# A nanobody against an enoyl-CoA hydratase/isomerase family protein

The target is an enoyl-CoA hydratase/isomerase family protein: MKQTSSSRVSRELQGHVLLLGLDRVAKRNAFDLDLLNELSLAYGEFDRNEEARVAVVFGHGDHFTAGLDLINVAHTMAQGWQPPLGGCDPWGVFAGPRVSKPVIVAAQGYCLTIGIELMLAADINLCASNTRFAQMEVQRGIFPFGGATLRLHQIAGWGNAMRWLLTGDEFDAHEALRLGLVQEVMASEDLLPRALALANRIASQAPLGVQATLISARQARDEGETAAAAGLPVLVEKLLNSEDAKEGVRAMLEKRPGVFKGL

The starting nanobody, numbered sequentially like the target: DVQLVESGGGLVQAGGSLGLSCAASGTTFSTPDMGWYRQAPGKQREMVATSRFDGRTDYADSAKGRFTISRDNAKNTVYLQMNSLKPEDTAVYYCNYDGLTFAGDEEDYWGQGTQVTVSS

Here is the predicted structure of the unmutated complex.
């Protein structure tokens, strides 16, 4: 049953949380061209789906991902892989749009190379205590080109980042937490339940507010505080005139949780 | 390339003990999945013991209680301590390294094997 020979990404919407599962278990979820393209399309579908407020990206099987399947993808990457039409760029460094909604990555087992870089592009990262990381491209005669050279030093500091990028050495979940690559570490059996709990907590907030928070924070990170501050009045006006803002005030006065529609 | 070198096989009387070792070289990880398999004449190769990347171990029913797998990650070496050996343990014992590369796991790596012979 599985004609799943064409499917590399599982998709399941639970309430307002979209679960995206890497599903090439026989190859430890290594990214071949199909997986690259399908994840990009799933991100595009996520971004357009008004019922999906948060995505949780996880890996089926024992491992999140073994990284790029270089035998499969070398020619495409050398020519400049781009998301297919209708997709978003999960890494934010290839030519394509980024999603406007939050992404949580939950990793276990091996999380190598492009998998670390997927975490660096995501908004919140969790890992199991058994997770092993390596940005090992220099050991293969190449370099990390999915965002690690751009982003790892921003979260971890220059020396911490270079210690791992220049050697390709393996590091564990404790070091990932110390670097700020992941925000929580737990036992493997608790990983997906915890990711879902966090995603549901985000999904219960006003979606326009969550999205505006991401827009503003990303602009400050990417373009500096002055540029981001200049964008605040437009976001403030949009959000304060929203139906969800009225619901938020009403719910507060009535001492109940807000019920937000994204309007 | 990953290379695996087994040692420690030999001839032993029933009830005796042997320790096998397997050193891996050419690896990029200090914590791969490693294990021991065996193949008796006329039989298929079967798992004996595995040591997973995260420290978990698994044993075949025929090995439980008698064999102990251990590893030294600093040396990329896995060991199999075999106690209370029986004639039916006679086989060629192979080291297995489940090579995790960022190109994906295309094929397991195997040593050349070491003969264990248990005489009655």
């Amino acid at each position: 049953m599985k004609q799943t020979s064409s499917s590399r990404v599982s998709r399941e919407l639970q309430g307002h949380v979209l679960l995206l599962g890497l599903d090439r278990v026989a190859k430890r979820n290594a990214f071949d061209l199909d997986l690259l393209n399908e994840l990009s399309l799933a991100y595009g579908e996520f971004d357009r789906n008004e019922e999906a407020r948060v995505a949780v990206v996880f890996g089926h099987g024992d491992h999140f991902t073994a990284g790029l399947d270089l035998i499969n993808v070398a020619h495409t990457m050398a020519q400049g892989w781009q998301p297919p039409l209708g997709g978003c760029d999960p890494w934010g460094v290839f030519a394509g749009p980024r999603v406007s909604k939050p992404v949580i990555v939950a990793a276990q087992g091996y999380c190598l190379t492009i998998g670390i870089e997927l975490m660096l592009a995501a908004d919140i990262n969790l890992c199991a205590s058994n997770t092993r990381f390596a940005q090992m491209e220099v050991q293969r005669g190449i370099f990390p080109f999915g965002g690690a050279t751009l982003r790892l030093h921003q979260i971890a500091g220059w020396g911490n980042a270079m210690r791992w990028l220049l050697t390709g050495d393996e590091f564990d979940a404790h070091e990932a937490l110390r670097l700020g690559l992941v925000q929580e570490v737990m036992a493997s059996e608790d990983l997906l339940p915890r990711a879902l709990a966090l995603a549901n907590r985000i999904a219960s907030q006003a979606p326009l507010g969550v999205q505006a928070t991401l827009i503003s924070a990303r602009q400050a990170r990417d373009e500096g505080e002055t540029a981001a501050a200049a964008g605040l009045p437009v976001l403030v006006e949009k959000l304060l005139n929203s139906e969800d803002a009225k619901e938020g005030v009403r719910a507060m006065l009535e001492k109940r949780p807000g019920v937000f529609k994204g309007l | 390339d990953v290379q695996l070198v087994e040692s420690g096989g030999g001839l032993v009387q029933a009830g005796g003990s042997l320790g096998l070792s397997c050193a891996a070289s050419g690896t990029t990880f200090s914590t791969p999945d490693m294990g021991w398999y065996r193949q008796a004449p006329g039989k298929q190769r079967e798992m004996v013991a595995t040591s997973r990347f995260d420290g978990r171990t698994d044993y075949a029913d025929s090995a439980k209680g008698r064999f102990t797998i251990s590893r030294d990650n600093a040396k990329n070496t896995v060991y199999l301590q075999m106690n209370s050996l029986k004639p039916e343990d006679t086989a060629v014992y192979y080291c297995n390294y489940d090579g995790l590369t960022f190109a994906g796991d295309e094929e397991d790596y195997w040593g050349q094997g070491t003969q264990v012979t248990v005489s009655s």

All structures and binding effects here are computer predictions, not measurements.

## The CDR1 and CDR3 loops

In which direction do Ser30 to Ile and Phe102 to Asp push binding? In the nanobody's CDR1, Ser30 grazes the target's Glu170, while Phe102 in CDR3 rests against the target's Leu70, Thr113, Met136, Arg140 and Ile142.

Sharply upward, the model predicts, and this mutant becomes the reference, the design to beat. Ile30 settles against the target's Tyr110, Leu112 and Glu170, taking over from the nanobody's Phe29, and Asp102 forms a salt bridge with Arg140. Either the hydrophobic packing or the charge pair could be responsible.

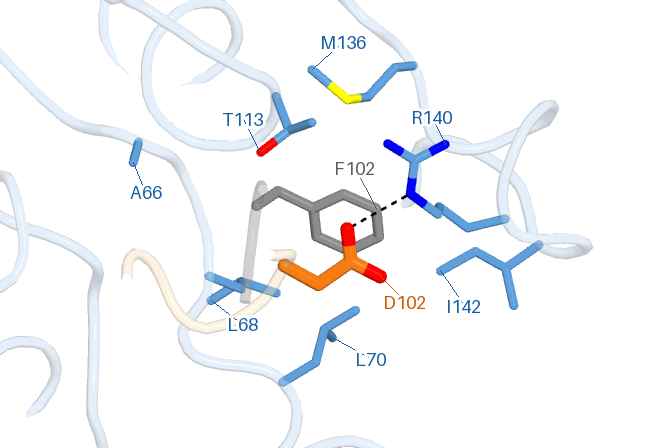
Phe102 to Asp near the target's Leu70, Met136 and Arg140, with the old side chain gray, the new one orange and target residues blue. Throughout, dashed lines are the polar contacts of just the one model drawn; a bond that most other predictions lack is treated as absent in the text.

Do Asp98 to Glu, Gly99 to Ser and Asp105 to Asn improve, impair or maintain binding? Asp98 and the Gly99 backbone both engage the target's Arg28, and Asp105 pairs with its Lys27.

They likely impair it, so the reference stays. Positions 98 and 99 lose steady contact, and Asn105 makes only a hydrogen bond to Lys27. Replacing a flexible glycine may unsettle the loop, though three mutations share the blame.

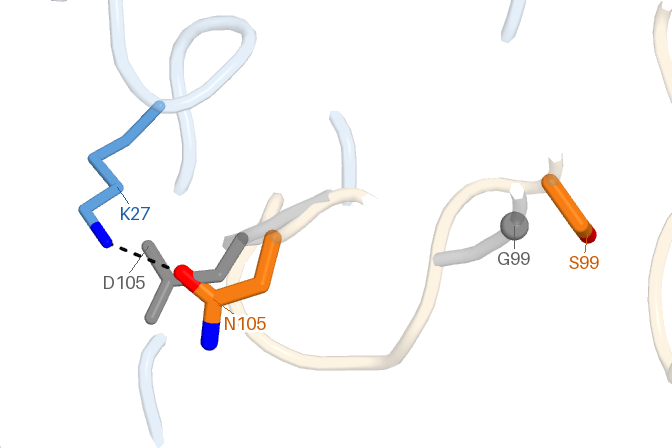
Asp105 to Asn and Gly99 to Ser, with the target's Lys27.

Would you keep a mutant with Phe29 to Leu, Thr31 to Ile and Pro32 to Gln? Phe29 lies against the target's Met136 and Arg140, Thr31 hydrogen-bonds to its Tyr110 and Glu170, and Pro32 brushes Tyr110.

Drop it; predicted binding suffers badly. No reliable bound arrangement emerges. Losing an aromatic ring, a hydroxyl and a rigid proline together may be too much for CDR1.

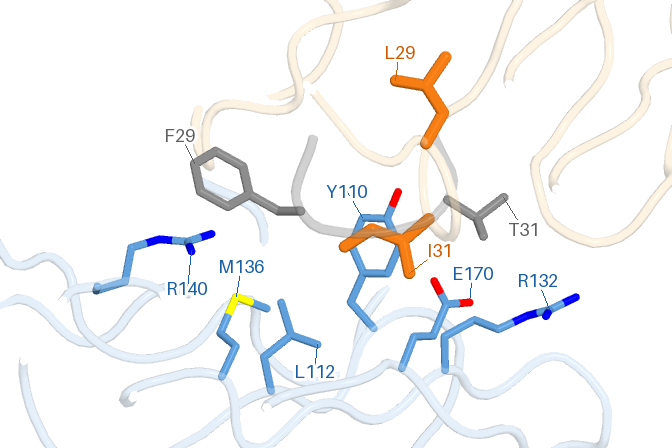
Thr31 to Ile and Phe29 to Leu, laid onto the reference pose near the target's Tyr110, Met136 and Glu170.

## CDR2 and CDR3, from the target's Asn130 to Arg28

Consider Asp54 to Pro and Glu106 to Arg. Do they raise, lower or preserve binding? Asp54 in CDR2 hydrogen-bonds to the target's Asn130, and Glu106 forms a salt bridge with its Arg28.

They lower it greatly in the prediction, and the mutant is discarded. The model cannot place it with confidence. Proline could distort the CDR2 turn, and Arg106 would face a like charge.

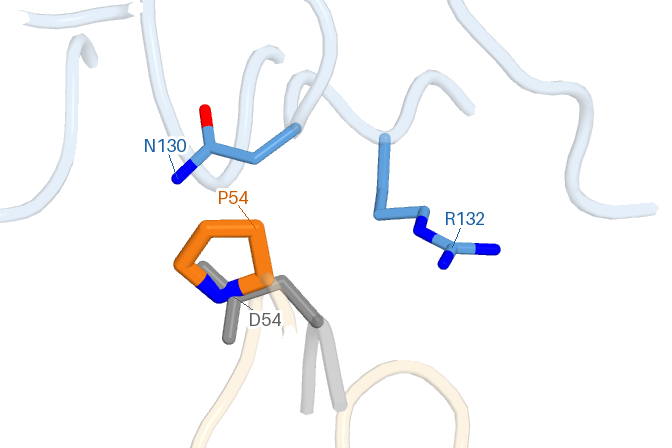
Asp54 to Pro, laid onto the reference pose beside the target's Asn130 and Arg132.

Which way do Leu100 to Met and Asp105 to Pro move binding? Leu100 sits among the target's Arg28, Ala66 and Tyr110, while Asp105 pairs with its Lys27.

Nowhere much, by prediction, and the reference stands. Met100 lies along Lys27 and Arg28, and Pro105 skims the target's Ile71. The salt bridges from 105 and 106 disappear, but the nanobody's Asp33 gains one with Arg28, which may compensate.

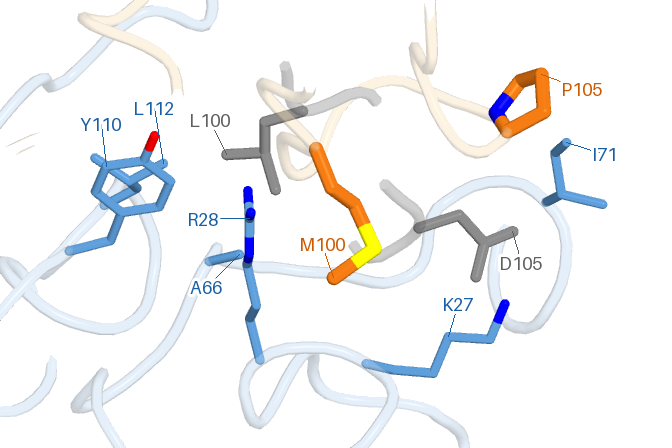
Leu100 to Met and Asp105 to Pro, with the target's Lys27, Arg28 and Ile71.

What is your estimate for Asp98 to Asn, Asp102 to Phe and Ala103 to Gly? The aspartates pair with the target's Arg28 and Arg140 respectively, and Ala103 touches its Ile71.

They likely maintain binding and are not carried forward. Asn98 still hydrogen-bonds to Arg28, Phe102 meets the target's Leu70 and Ile71, and Gly103 makes only glancing contact. Neither salt bridge seems essential.

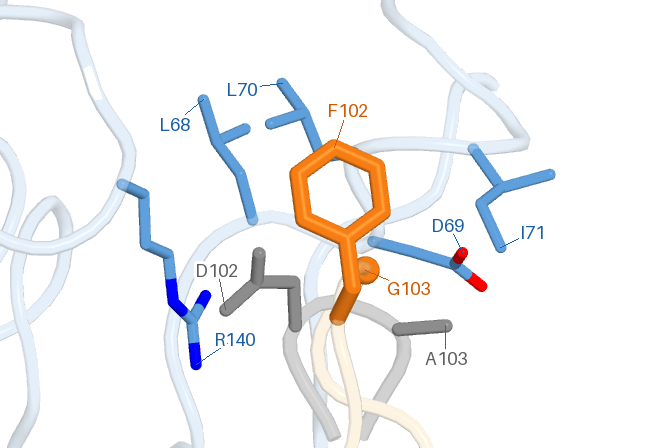
Ala103 to Gly and Asp102 to Phe, near the target's Leu70, Ile71 and Arg140.

Would you keep or drop Phe53 to Leu with Leu100 to Phe? Phe53 nestles against the target's His63, Gly109, Tyr110 and Arg132, and Leu100 reaches Tyr110 too, along with Arg28 and Ala66.

Drop them; computed binding falls steeply. There is no trustworthy complex to inspect. Leucine may fill the space at 53 poorly, or a ring at 100 may not fit this version of the loop.

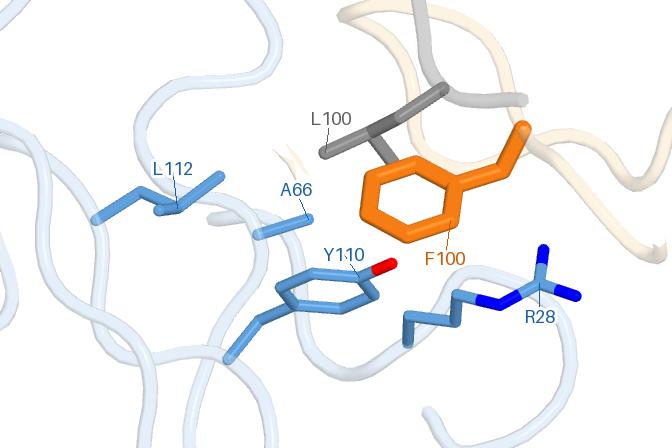
Leu100 to Phe, with the target's Arg28, Ala66 and Tyr110.

Consider Arg56 to Ser and Asp102 to Phe. What happens to binding? Arg56 hardly reaches the target's Asn130, while Asp102 contacts its Leu70 and Arg140.

Predicted binding is preserved, and the reference is unchanged. Ser56 makes no lasting contact, and Phe102 leans on Arg140. Restoring this phenylalanine has twice cost little, which suggests that Ile30 supplied most of the first mutant's gain.

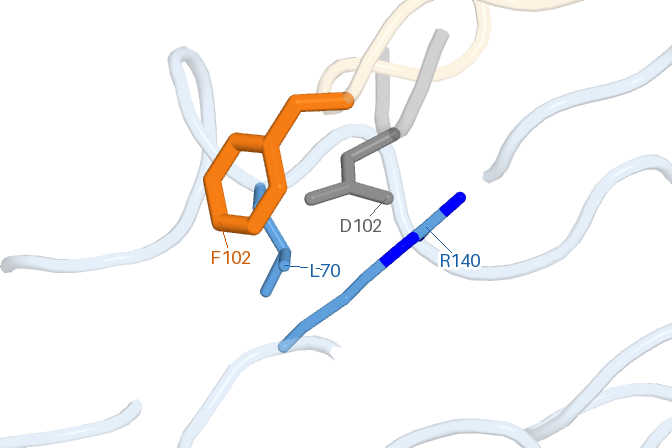
Asp102 to Phe, beside the target's Leu70 and Arg140.

## Around the target's Tyr110 and Ala66

In which direction do Thr31 to Met, Asp102 to Asn and Ala103 to Lys push binding? Thr31 bonds to the target's Tyr110 and Glu170, Asp102 pairs with its Arg140, and Ala103 touches its Ile71.

Far downward, says the model, so the mutant is set aside. It yields no dependable pose. Since position 102 tolerates losing its charge, the longer side chains at 31 and 103 are likelier culprits.

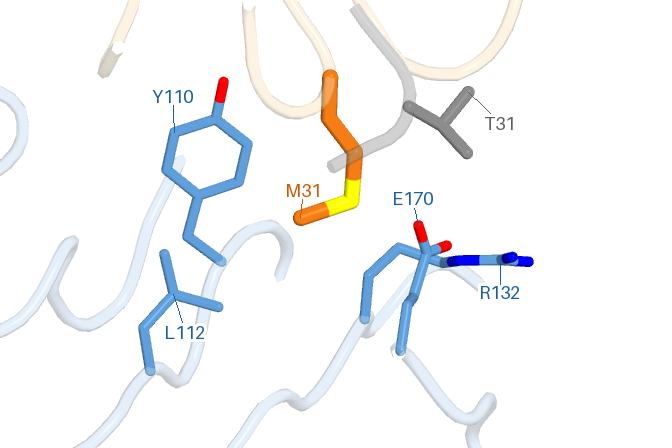
Thr31 to Met, near the target's Tyr110 and Glu170.

Do Gly55 to Asp, Leu100 to Phe and Ala103 to Gly improve, impair or maintain binding? Gly55 has no steady partner, Leu100 touches the target's Arg28, Ala66 and Tyr110, and Ala103 meets its Ile71.

They likely improve it, and this mutant is the new reference. Phe100 keeps leucine's partners and adds the target's His63, while Gly103 makes a backbone-to-backbone hydrogen bond with Ala66. Asp55 stays out of contact, and Asp98 lets go of Arg28.

The ring and the glycine may cooperate, since each appeared earlier without a gain. Phe100's fit here also casts suspicion on Leu53 in that earlier pairing.

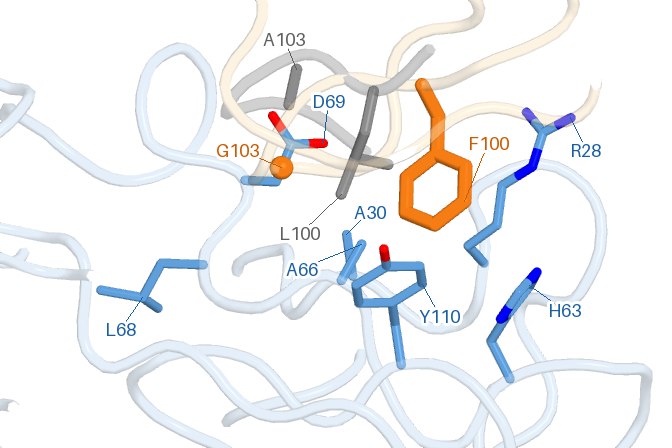
Leu100 to Phe and Ala103 to Gly, among the target's Arg28, His63, Ala66 and Tyr110.

Would you keep Phe100 to Lys, Gly103 to Arg and Gly104 to Ser? Phe100 and Gly103 make the contacts just described, and Gly104 lightly brushes the target's Lys27, Arg28 and their neighbors.

Drop them; binding is expected to suffer. The nanobody shifts, Lys100 holds Arg28 only through a backbone hydrogen bond, and Arg103 loses Ala66. Ser104 bonds to the target's Lys27 and Asp69, but that probably cannot offset the lost ring and the added positive charge near Lys27 and Arg28.

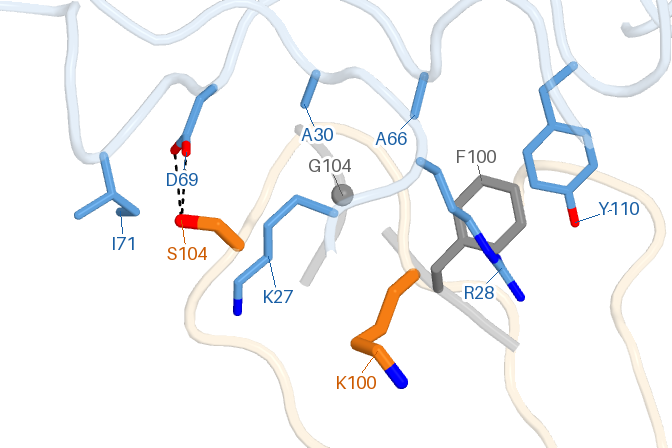
Phe100 to Lys and Gly104 to Ser, near the target's Lys27, Arg28 and Asp69.

Consider Phe53 to Ser and Asp54 to Leu. Do they raise, lower or preserve binding? Phe53 covers the target's His63, Gly109, Tyr110 and Arg132, and Asp54 bonds to its Asn130.

They lower predicted binding dramatically, and the reference holds. Ser53 only grazes Tyr110 and Arg132. Leu54 reaches Gly109, Tyr110 and Asn130, but apparently cannot replace the missing ring and hydrogen bond.

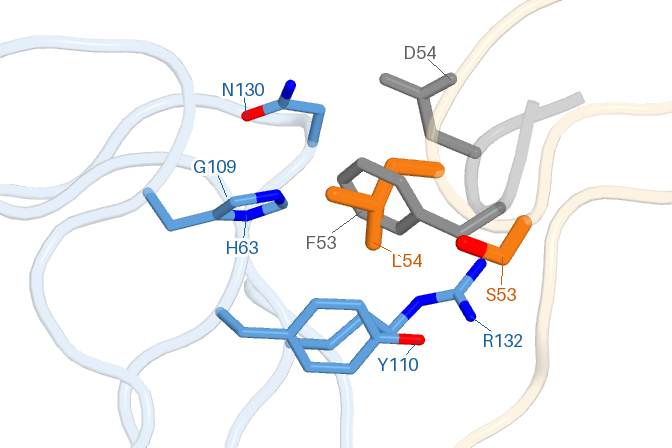
Phe53 to Ser and Asp54 to Leu, with the target's His63, Tyr110 and Asn130.

## CDR1 and the acidic stretch of CDR3

Where do Phe29 to Ile and Thr31 to Ser take binding? Phe29 now rests on the target's Met136, Gln139 and Arg140, while Thr31 bonds to its Tyr110 and Glu170.

Downward in the model, so neither is kept. Ile29 has no steady contact, and Ser31 bonds to Tyr110 alone. The shorter, branched isoleucine probably cannot reach the surface the ring covered.

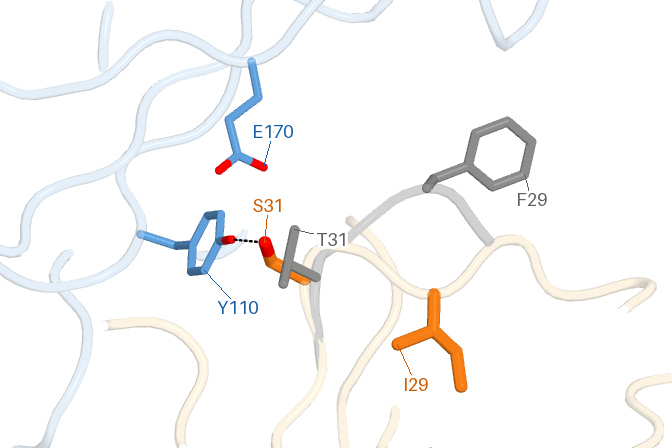
Phe29 to Ile and Thr31 to Ser, with the old binder laid onto the new pose beside the target's Tyr110 and Glu170.

How would you expect Phe29 to Trp, Thr31 to Tyr and Glu106 to Gln to affect binding? Phe29 and Thr31 have those same partners, and Glu106 pairs with the target's Arg28.

They likely impair it, and the reference remains. Trp29 and Tyr31 both lose steady contact, perhaps because they are too bulky. Gln106 keeps a hydrogen bond to Arg28 but gives up the charge pairing.

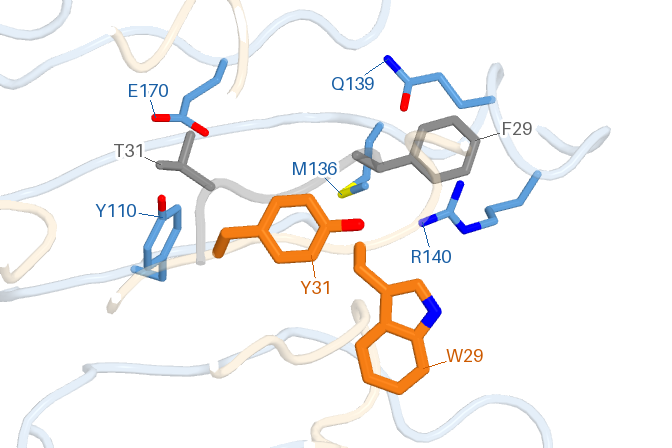
Thr31 to Tyr and Phe29 to Trp, near the target's Tyr110, Met136 and Arg140.

Would you keep or drop Asp98 to Asn with Asp105 to Glu? Asp98 no longer has a steady partner, and Asp105 pairs with the target's Lys27.

Either way; predicted binding hardly shifts, and the reference is retained. Asn98 stays out of contact and Glu105 keeps the salt bridge, so either acid seems to serve.

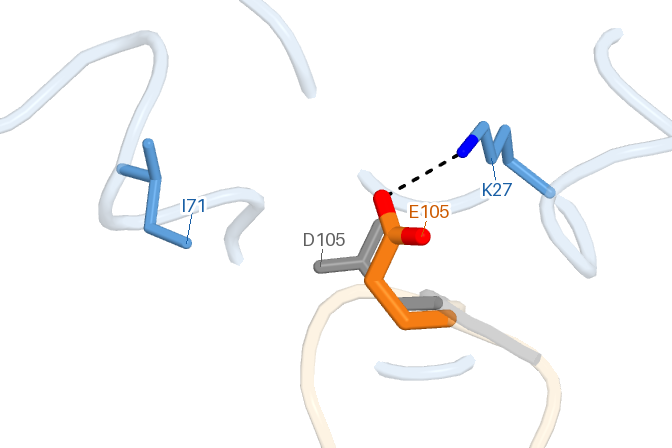
Asp105 to Glu, with the target's Lys27 and Ile71.

Consider Thr28 to Ile, Thr31 to Asn and Asp105 to Glu. Do they raise, lower or preserve binding? The nanobody's Thr28 makes no steady contact, Thr31 bonds to the target's Tyr110 and Glu170, and Asp105 pairs with its Lys27.

They raise it, by prediction, and the mutant becomes the reference. Ile28 remains out of contact, and Asn31 keeps the backbone bond to Tyr110 but loses Glu170. Glu105 holds Lys27 and touches the target's Ile71, though it nears the like-charged Asp69. These contacts do not clearly explain the gain.

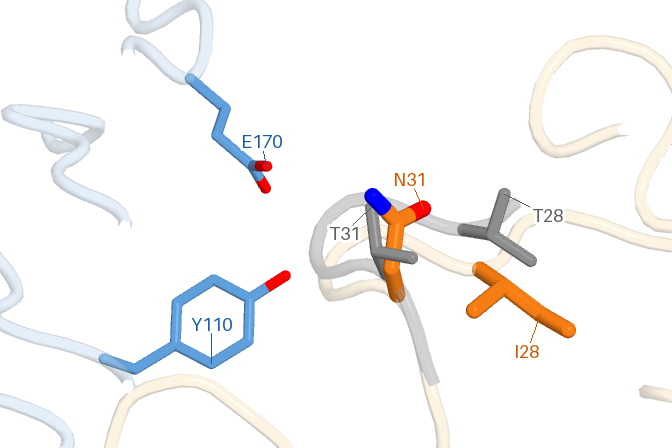
Thr31 to Asn and Thr28 to Ile, with the target's Tyr110 and Glu170.

## What this target wants

That last mutant is the best overall, predicted to bind far better than the start. It carries Ile28, Ile30, Asn31, Asp55, Phe100, Asp102, Gly103 and Glu105: DVQLVESGGGLVQAGGSLGLSCAASGTIFINPDMGWYRQAPGKQREMVATSRFDDRTDYADSAKGRFTISRDNAKNTVYLQMNSLKPEDTAVYYCNYDGFTDGGEEEDYWGQGTQVTVSS

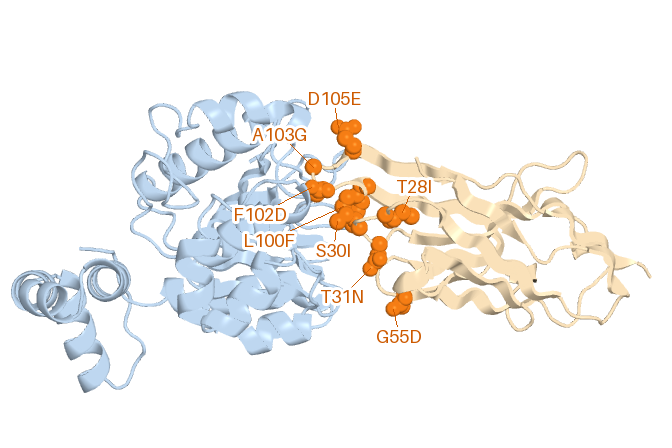
The final complex, with the target pale blue, the nanobody pale orange and side chains that differ from the start as orange spheres.

The predictions favor hydrophobic side chains around the target's Tyr110: isoleucine at nanobody position 30 and phenylalanines at 53 and 100. They also favor Phe29 against the target's Met136 and Arg140, a compact polar residue at 31, and glycine at 103, whose backbone can meet the target's Ala66.

Polar contacts complete the modelled interface, with the nanobody's Arg52 facing Asp62, Asp54 facing Asn130, and acids at 102, 105 and 106 facing Arg140, Lys27 and Arg28. The salt bridges from CDR3 appear negotiable.

The predictions disfavor mutants that replace Phe29, Phe53 or Asp54, put bulky or hydrophobic residues at 31, or add positive charge to CDR3. Every mutation came with others, so each preference remains an inference.